Mutating a minibinder against an archaeal B box domain

The target is a B box-type domain-containing protein from Thermoproteaceae, and this sequence may be just one domain of it: MKCEICLINEASRVCRICGRHVCLDDYDEGRGICSICSSTLCYICGERLAVSLCARCGKPICRVHSVRVGLIRYCLNCAKELGVLKQPSHQSTGIPQ

The starting design is a helical minibinder of 73 residues: WERSFKELLKYGDYNIQDAYQLRIMARKVLRAKREGDKKLYEEYRKKFIEKANKFPKYQAEEILEIMEKALNQ

Backbone model:
């Protein structure tokens, strides 16, 4: 059976998240997942596949842990730093010494 | 390749899993070229192009341009 990622090598493993049959070159033995899942799990929760990369930090984020602004998404951490979250803004007008 | 690819994903409406499959395949193409494995290079390059062309036309054109630039270095 052909690897569903590289499309060339013999598949010998099955990803526990997406069910892809993949070759050993495209499989993380320690986590039991394929290279697509290991690269695209949300960096915040590690449980959901990303729907985009954060436009600021570039890390993979799922729909739950991101904020959509127009055509792009920010992760919750970058959204907080940029002030685009729905939560009440935390206003700081001075620098504590 | 990697930096240009990430910029495409930040601002495009790409399917992330399909795009990362292409990233994985691109790494295999570049590795085979670096190692001098011409047969494997041609096989991976063929599959990369086939997968890239399954993306919408505008996305496929950007992806293939970035790969061509990387291969010519």
């Amino acid at each position: 059976m052909k690897c569903e990622i590289c499309l060339i090598n013999e598949a010998s493993r099955v990803c526990r998240i997406c069910g892809r049959h993949v070759c050993l070159d495209d499989y993380d033995e320690g986590r039991g997942i394929c290279s697509i899942c290991s690269s695209t799990l949300c960096y915040i929760c590690g449980e959901r596949l990303a729907v985009s990369l954060c436009a600021r930090c570039g890390k993979p984020i799922c729909r739950v842990h991101s904020v959509r602004v127009g055509l792009i998404r920010y992760c919750l951490n970058c959204a907080k730093e940029l002030g685009v979250l729905k939560q009440p803004s935390h206003q700081s007008t001075g620098i504590p010494q | 390749w990697e930096r240009s690819f990430k910029e495409l994903l930040k601002y495009g409406d790409y399917n992330i899993q399909d795009a990362y499959q292409l990233r994985i395949m691109a790494r295999k193409v570049l590795r085979a070229k670096r190692e001098g494995d011409k047969k494997l290079y041609e096989e991976y390059r063929k599959k990369f192009i086939e997968k890239a062309n399954k993306f919408p036309k505008y996305q496929a054109e950007e992806i293939l341009e970035i790969m061509e630039k990387a291969l010519n270095q």

The target's site includes a loop bearing Ile5, Cys6, Leu7 and Ile8, the acidic pair Asp25 and Asp26, a helical stretch with Ser35, Ile36, Ser39 and Thr40, and a strand carrying Ser52 and Leu53. All structures and outcomes here are computed predictions, not experimental measurements. Each variant is built on, and compared with, the best design so far, called the current lead.

What does Q17L+I24R+Y44M do to the starting design? It is predicted to be deleterious. Originally, Gln17 hydrogen-bonds to the backbone of target Ala50, Ile24 rests on target Ile5, Ser35 and Ile36, and Tyr44 meets target Cys6, Ile8 and Asn9. The variant cannot be placed reliably on the target, so no single mutation can be blamed.

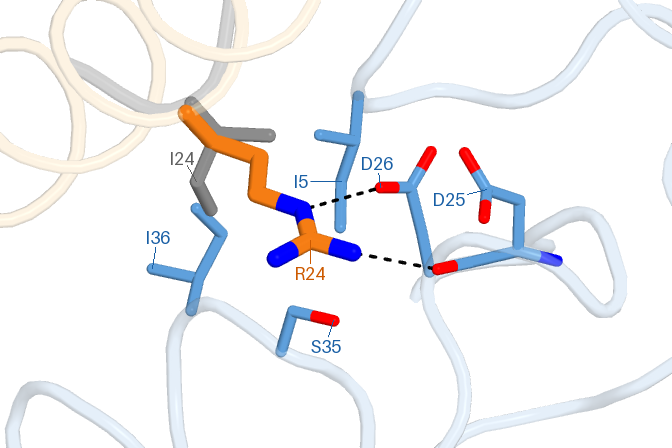
I24R is shown near target Ile5, Ser35 and Ile36, with the old side chain gray, the new one orange and target residues blue. Throughout, dashed lines are the polar contacts of just the one model drawn; a bond that most other predictions lack is treated as absent in the text.

How does E62T, in helix 4, fare? It is predicted to be neutral and is not kept. Neither glutamate nor threonine makes lasting contact with the target.

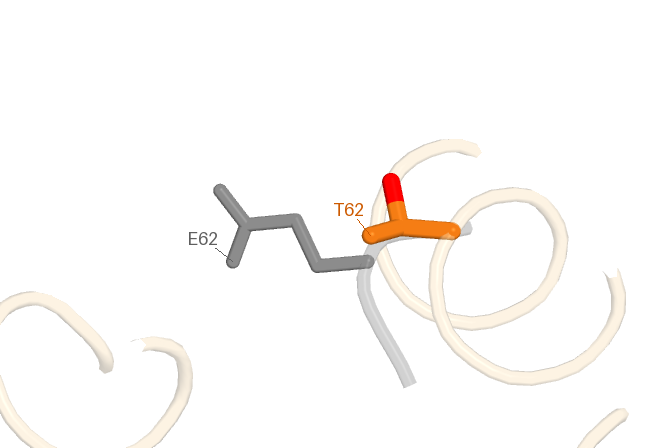
E62T is shown with no target residue close enough to draw.

What follows from Y20T, in helix 2? It is expected to help and becomes the current lead. Tyrosine lies across target Ser39, Thr40 and Leu53, whereas threonine keeps only Thr40. Binder Gln17 trades its hydrogen bond to target Ala50 for one to target Arg20, and Ile24 leaves target Ile5. The smaller side chain may let the helix settle more comfortably.

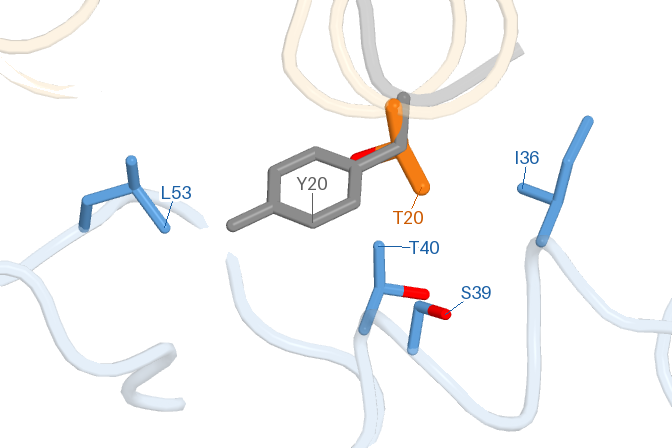
Y20T is shown with target Ile36, Ser39, Thr40 and Leu53.

What about L9F+M25P? A large loss is predicted. In helix 1, Phe9 adds target Ser52 to leucine's contact with Leu53, while Pro25 only grazes target Ile5. The binder shifts, and Gln17 loses target Arg20 and Ile36. Proline lacks the backbone NH that helices rely on and may distort helix 2, though its effect is not isolated.

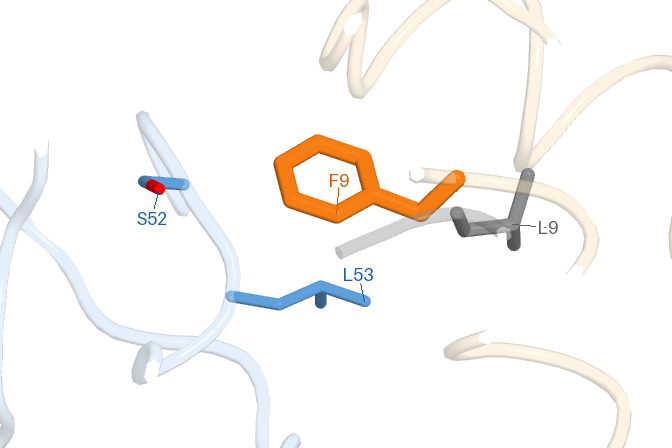
L9F is shown with target Ser52 and Leu53.

How does K28R, in helix 2, compare? It is expected to be a weaker binder. Arginine preserves lysine's salt bridges to target Asp25 and Asp26 and adds a hydrogen bond to the Asp25 backbone, but no longer lies against target Cys6. Charge alone seems insufficient, so side-chain shape may matter too.

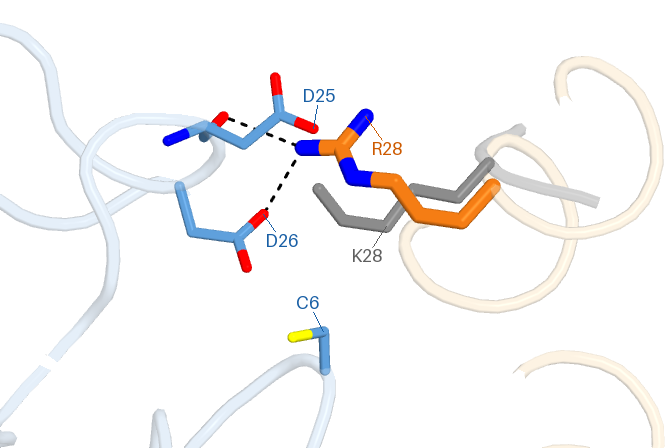
K28R is shown with target Cys6, Asp25 and Asp26.

What is the effect of E43F, in helix 3? It is predicted to be strongly deleterious. Glutamate only brushes target Ile8, while phenylalanine presses against Leu7 and Ile8. However, binder Gln21 loses its hydrogen bond and packing with target Ile5, and Lys28 loses its salt bridge to target Asp25. The ring plausibly makes room for itself at their expense.

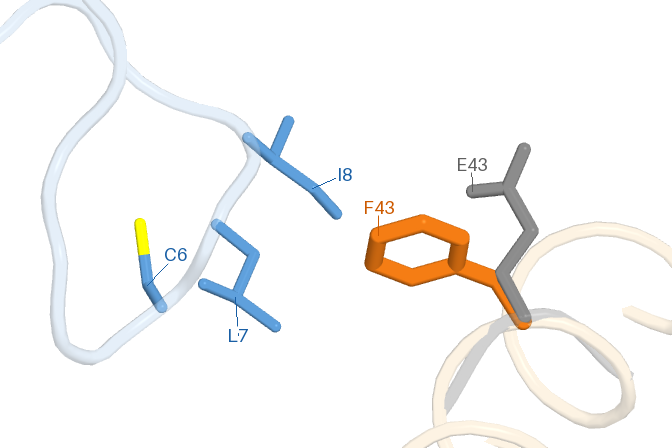
E43F is shown near target Cys6, Leu7 and Ile8, with the old binder laid onto the new pose.

What happens with K28A? It is expected to hurt. Alanine is short and uncharged, and retains none of lysine's contacts with target Cys6, Asp25 and Asp26. Binder Arg31 also loses its salt bridge to Asp25. New packing on target Ile5 and Ile8 elsewhere apparently cannot compensate.

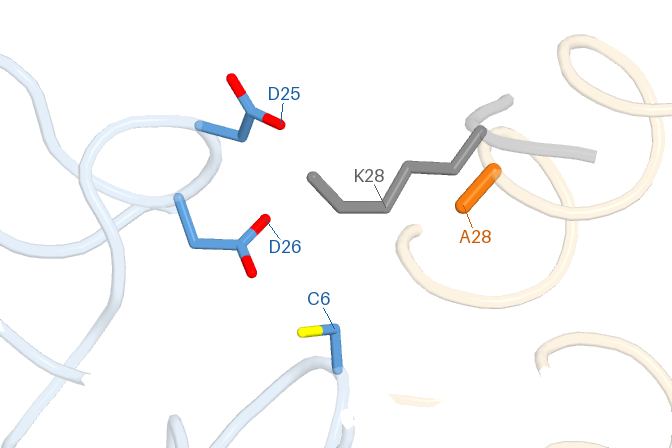
K28A is shown with target Cys6, Asp25 and Asp26.

How does K10T, in helix 1, turn out? No real change is predicted, and Lys10 stays. Lysine leans on target Ala55, while threonine just skims Leu53, suggesting that the Ala55 contact contributes little.

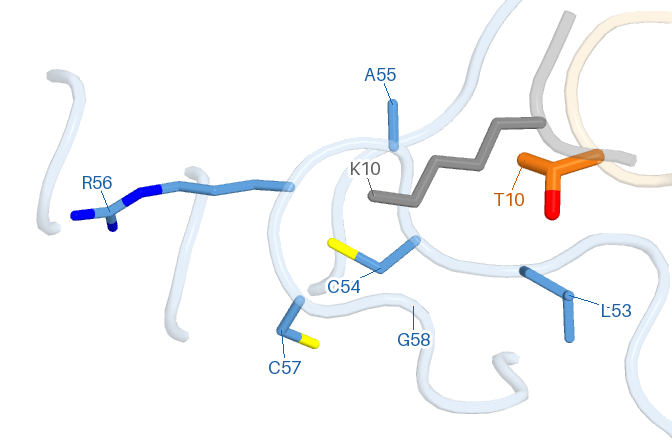
K10T is shown with target residues Leu53 through Gly58.

What does K28Q bring? The prediction is a loss. Glutamine is polar but neutral, so it only glances off target Asp25 and Asp26 without forming salt bridges, and the Cys6 packing disappears. Taken with arginine and alanine, this suggests that the position favors both lysine's charge and its slender shape.

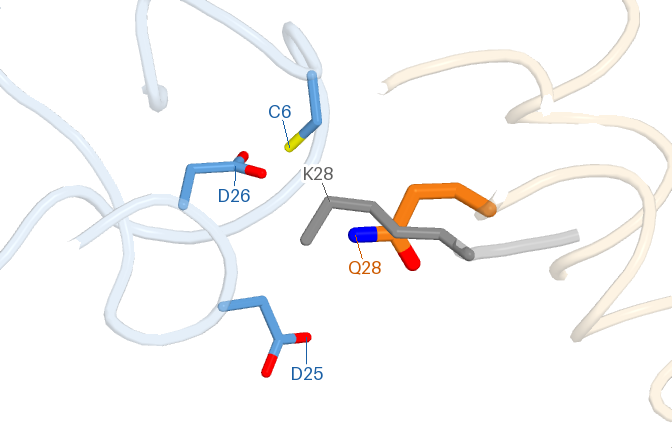
K28Q is shown with target Cys6, Asp25 and Asp26.

What comes of K10F+Q17L+I24T? It is expected to be a much weaker binder. In the current lead, Lys10 touches target Ala55, Gln17 hydrogen-bonds to target Arg20, and Ile24 covers target Ser35 and Ile36. No dependable arrangement emerges for the variant. Leucine cannot make glutamine's hydrogen bond and threonine offers less nonpolar surface than isoleucine, but their effects are inseparable here.

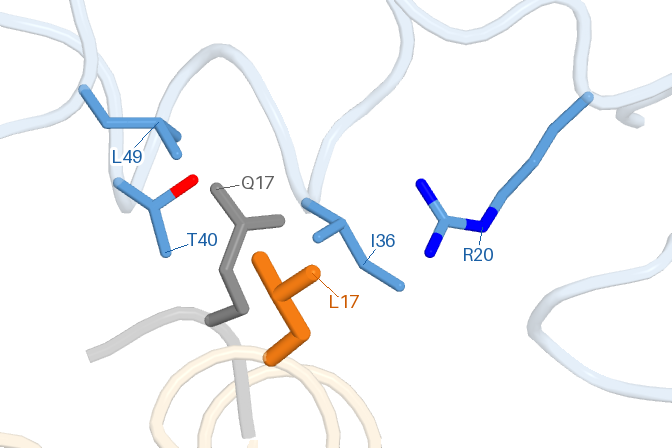
Q17L is shown with target Arg20, Ile36, Thr40 and Leu49.

How does I24N, in helix 2, perform? It is predicted to hurt badly. Asparagine replaces isoleucine's packing on target Ser35 and Ile36 with a hydrogen bond to Ser35, and binder Arg23 gains one to target Ser39. Such bonds compete with water and probably cannot repay the lost hydrophobic contact. The earlier variants with arginine or threonine here fit that reading.

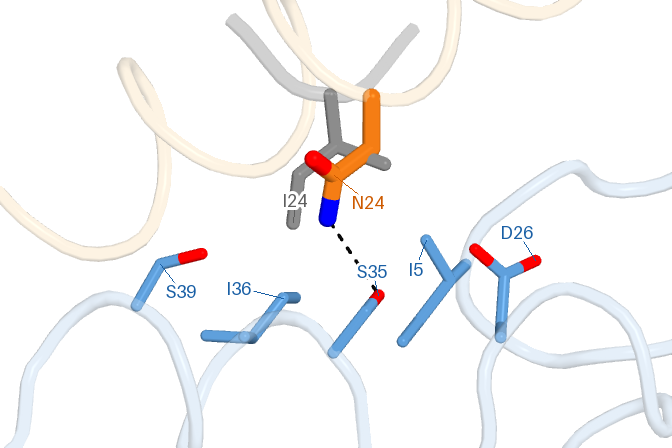
I24N is shown with target Ile5, Asp26, Ser35, Ile36 and Ser39.

What does R31V, also in helix 2, change? It is predicted to be deleterious. Arginine forms a salt bridge with target Asp25, whereas valine has no stable contact. Binder Lys28 loses Asp25 too, so the two basic residues may support each other at this acidic patch.

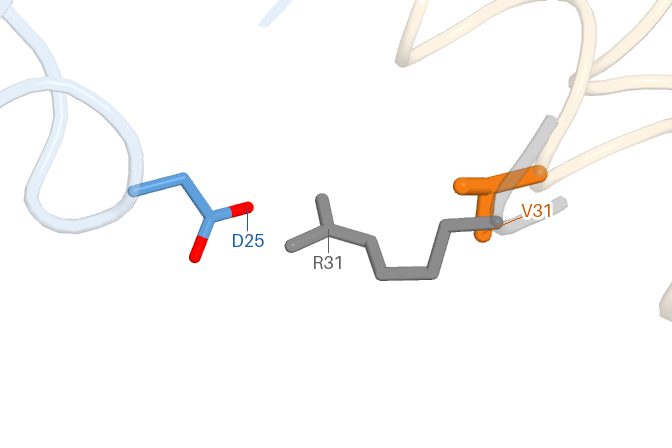
R31V is shown with target Asp25.

What is the result of Q21F+E43R? A large predicted loss follows. Gln21, in helix 2, hydrogen-bonds to the backbone of target Glu4 and Ile5 and nestles against Ile5 and Ile36, while Glu43 hardly reaches target Ile8. The variant's placement is too uncertain to interpret. Phenylalanine cannot supply those hydrogen bonds, though Arg43 may also contribute.

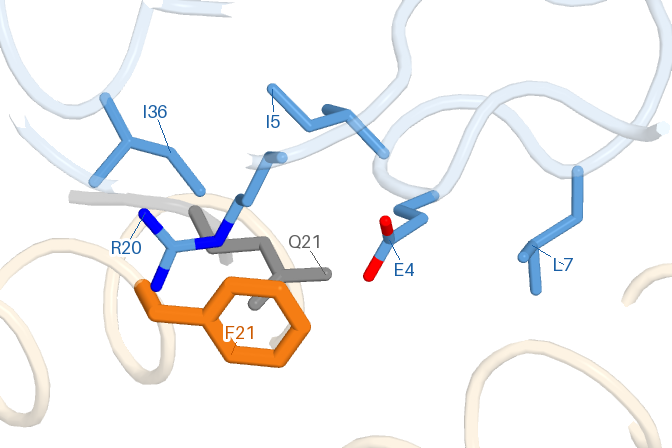
Q21F is shown with target Glu4, Ile5, Leu7, Arg20 and Ile36.

How does the pair of loop mutations D13G+F55L fare? It is predicted to be beneficial and becomes the current lead. Neither position holds a contact with the target before or after, so contacts do not explain the result. Glycine might ease a turn or leucine might suit the binder's fold, but neither is tested alone.

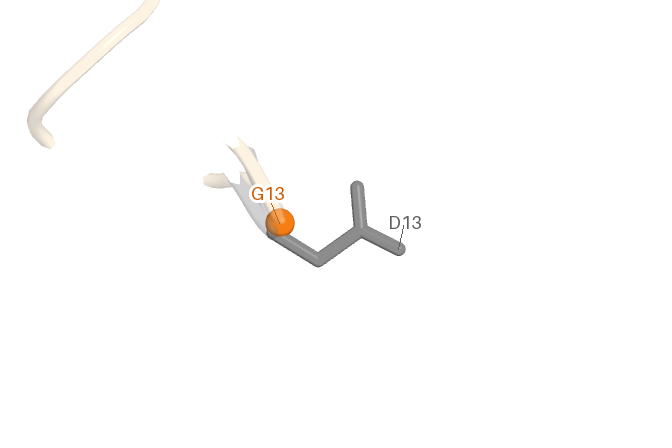
D13G is shown with no target residue within drawing range.

What about L9I+Y44R+Y58H? It is expected to be a stronger binder, and all three mutations are carried forward. Ile9 keeps leucine's contact with target Leu53. Arg44, in helix 3, keeps target Ile8 but gives up Cys6, and position 58, in helix 4, stays off the interface. Binder Lys28 also leaves Cys6, and Arg31 loses target Asp25. These lost contacts are evidently not indispensable, and they leave the predicted gain unexplained.

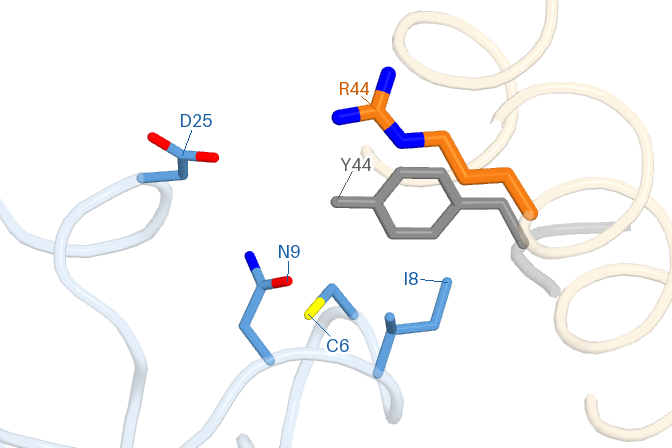
Y44R is shown with target Cys6, Ile8, Asn9 and Asp25.

What does Q21F+R23I+K47R do? It is expected to hurt substantially. Phe21 still sits against target Ile5 and Ile36 but lacks glutamine's bonds to the Glu4 and Ile5 backbone. Ile23 loses a faint contact with target Ser39, and Arg47 keeps target Leu7 but not Ile8. Binder Gln17 also loses target Arg20. Both variants containing Q21F fare poorly, which points toward the backbone hydrogen bonds without proving their role.

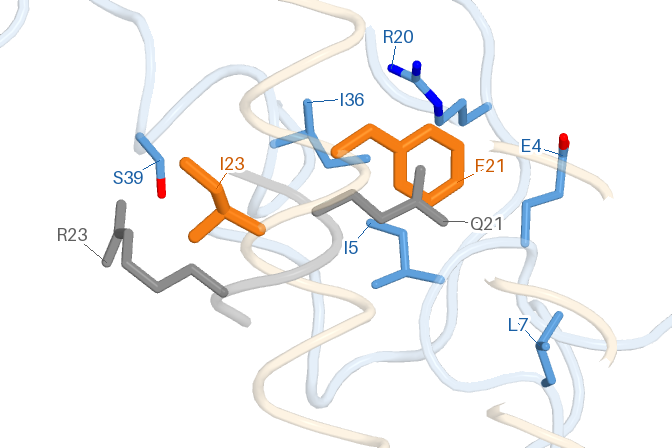
Q21F and R23I are shown with target Glu4, Ile5, Leu7, Arg20, Ile36 and Ser39.

How does D18F+E61R compare? It is predicted to be neutral and is set aside. These positions, in helices 2 and 4, make no persistent target contact with either set of side chains, which may be why such different chemistry is tolerated.

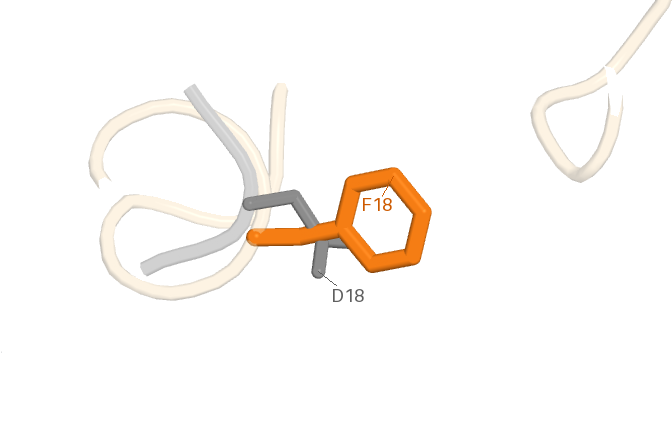
D18F is shown with no target residue near enough to include.

What happens with E43L? It is expected neither to help nor to hurt, so Glu43 remains. In the current lead, glutamate already rests on target Ile8, and leucine does the same. Leucine may avoid the crowding inferred for phenylalanine, although the surrounding binder has changed since then.

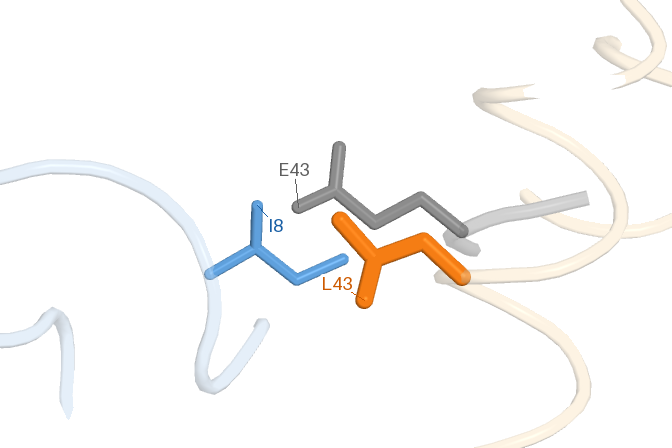
E43L is shown with target Ile8.

What does E62T do in the current lead? This time a gain is predicted, and the mutation is kept. Position 62 still does not engage the target, but binder Ile9 now reaches target Ser52 and Lys10 reaches target Leu53. The effect appears indirect and, given the earlier neutral result, may depend on the intervening mutations.

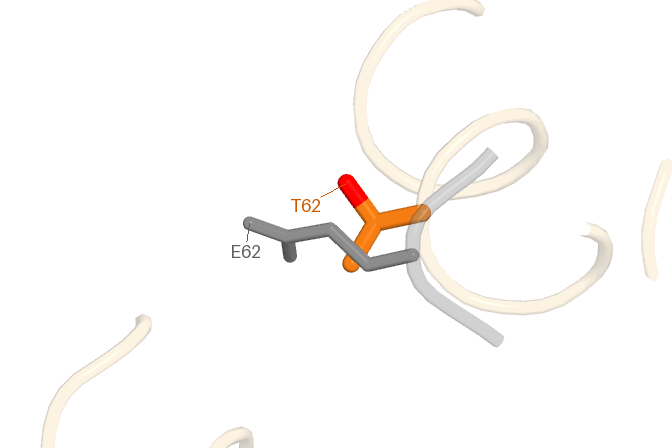
E62T is shown with no target residue close enough to appear.

The best design overall carries L9I+D13G+Y20T+Y44R+F55L+Y58H+E62T. It is expected to be a much stronger binder than the start, and its interface is modelled with confidence.

Its sequence is: WERSFKELIKYGGYNIQDATQLRIMARKVLRAKREGDKKLYEERRKKFIEKANKLPKHQAETILEIMEKALNQ

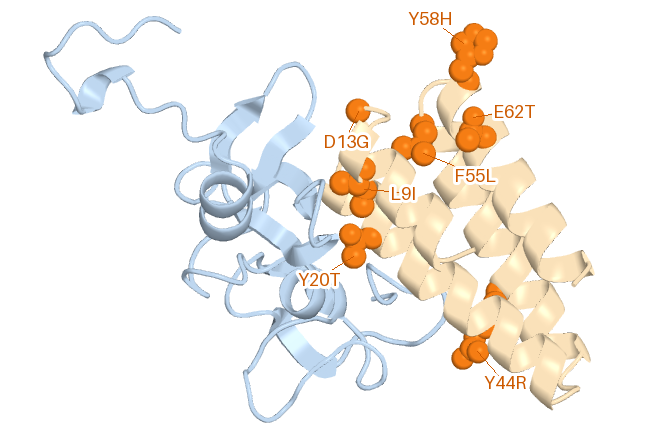
The final complex is shown with the target pale blue, the binder pale orange and side chains that differ from the start as orange spheres.

For this target, the predictions favor an interface centered on binder helix 2. Position 24 suits a hydrophobic side chain against target Ser35 and Ile36, and position 20 suits a small threonine beside target Ile36 and Thr40. Lysine is preferred at 28, facing target Asp25 and Asp26, and arginine over valine at 31, although its salt bridge does not persist. Glutamines appear worth keeping at 17, for hydrogen bonds to target Arg20 and Thr40, and at 21, for the backbone of target Glu4 and Ile5, though neither is mutated alone.

Around this center, binder Ile9 and Ile16 supply nonpolar packing on the strand bearing target Ser52 and Leu53, while Glu43, Arg44 and Lys47 lie against target Ile8. The predictions argue against a polar residue at 24, replacing Lys28, and an aromatic ring at 20 or 43, and more tentatively against phenylalanine at 21 or proline within helix 2. They favor preserving the fit of the central side chains over simply adding contacts.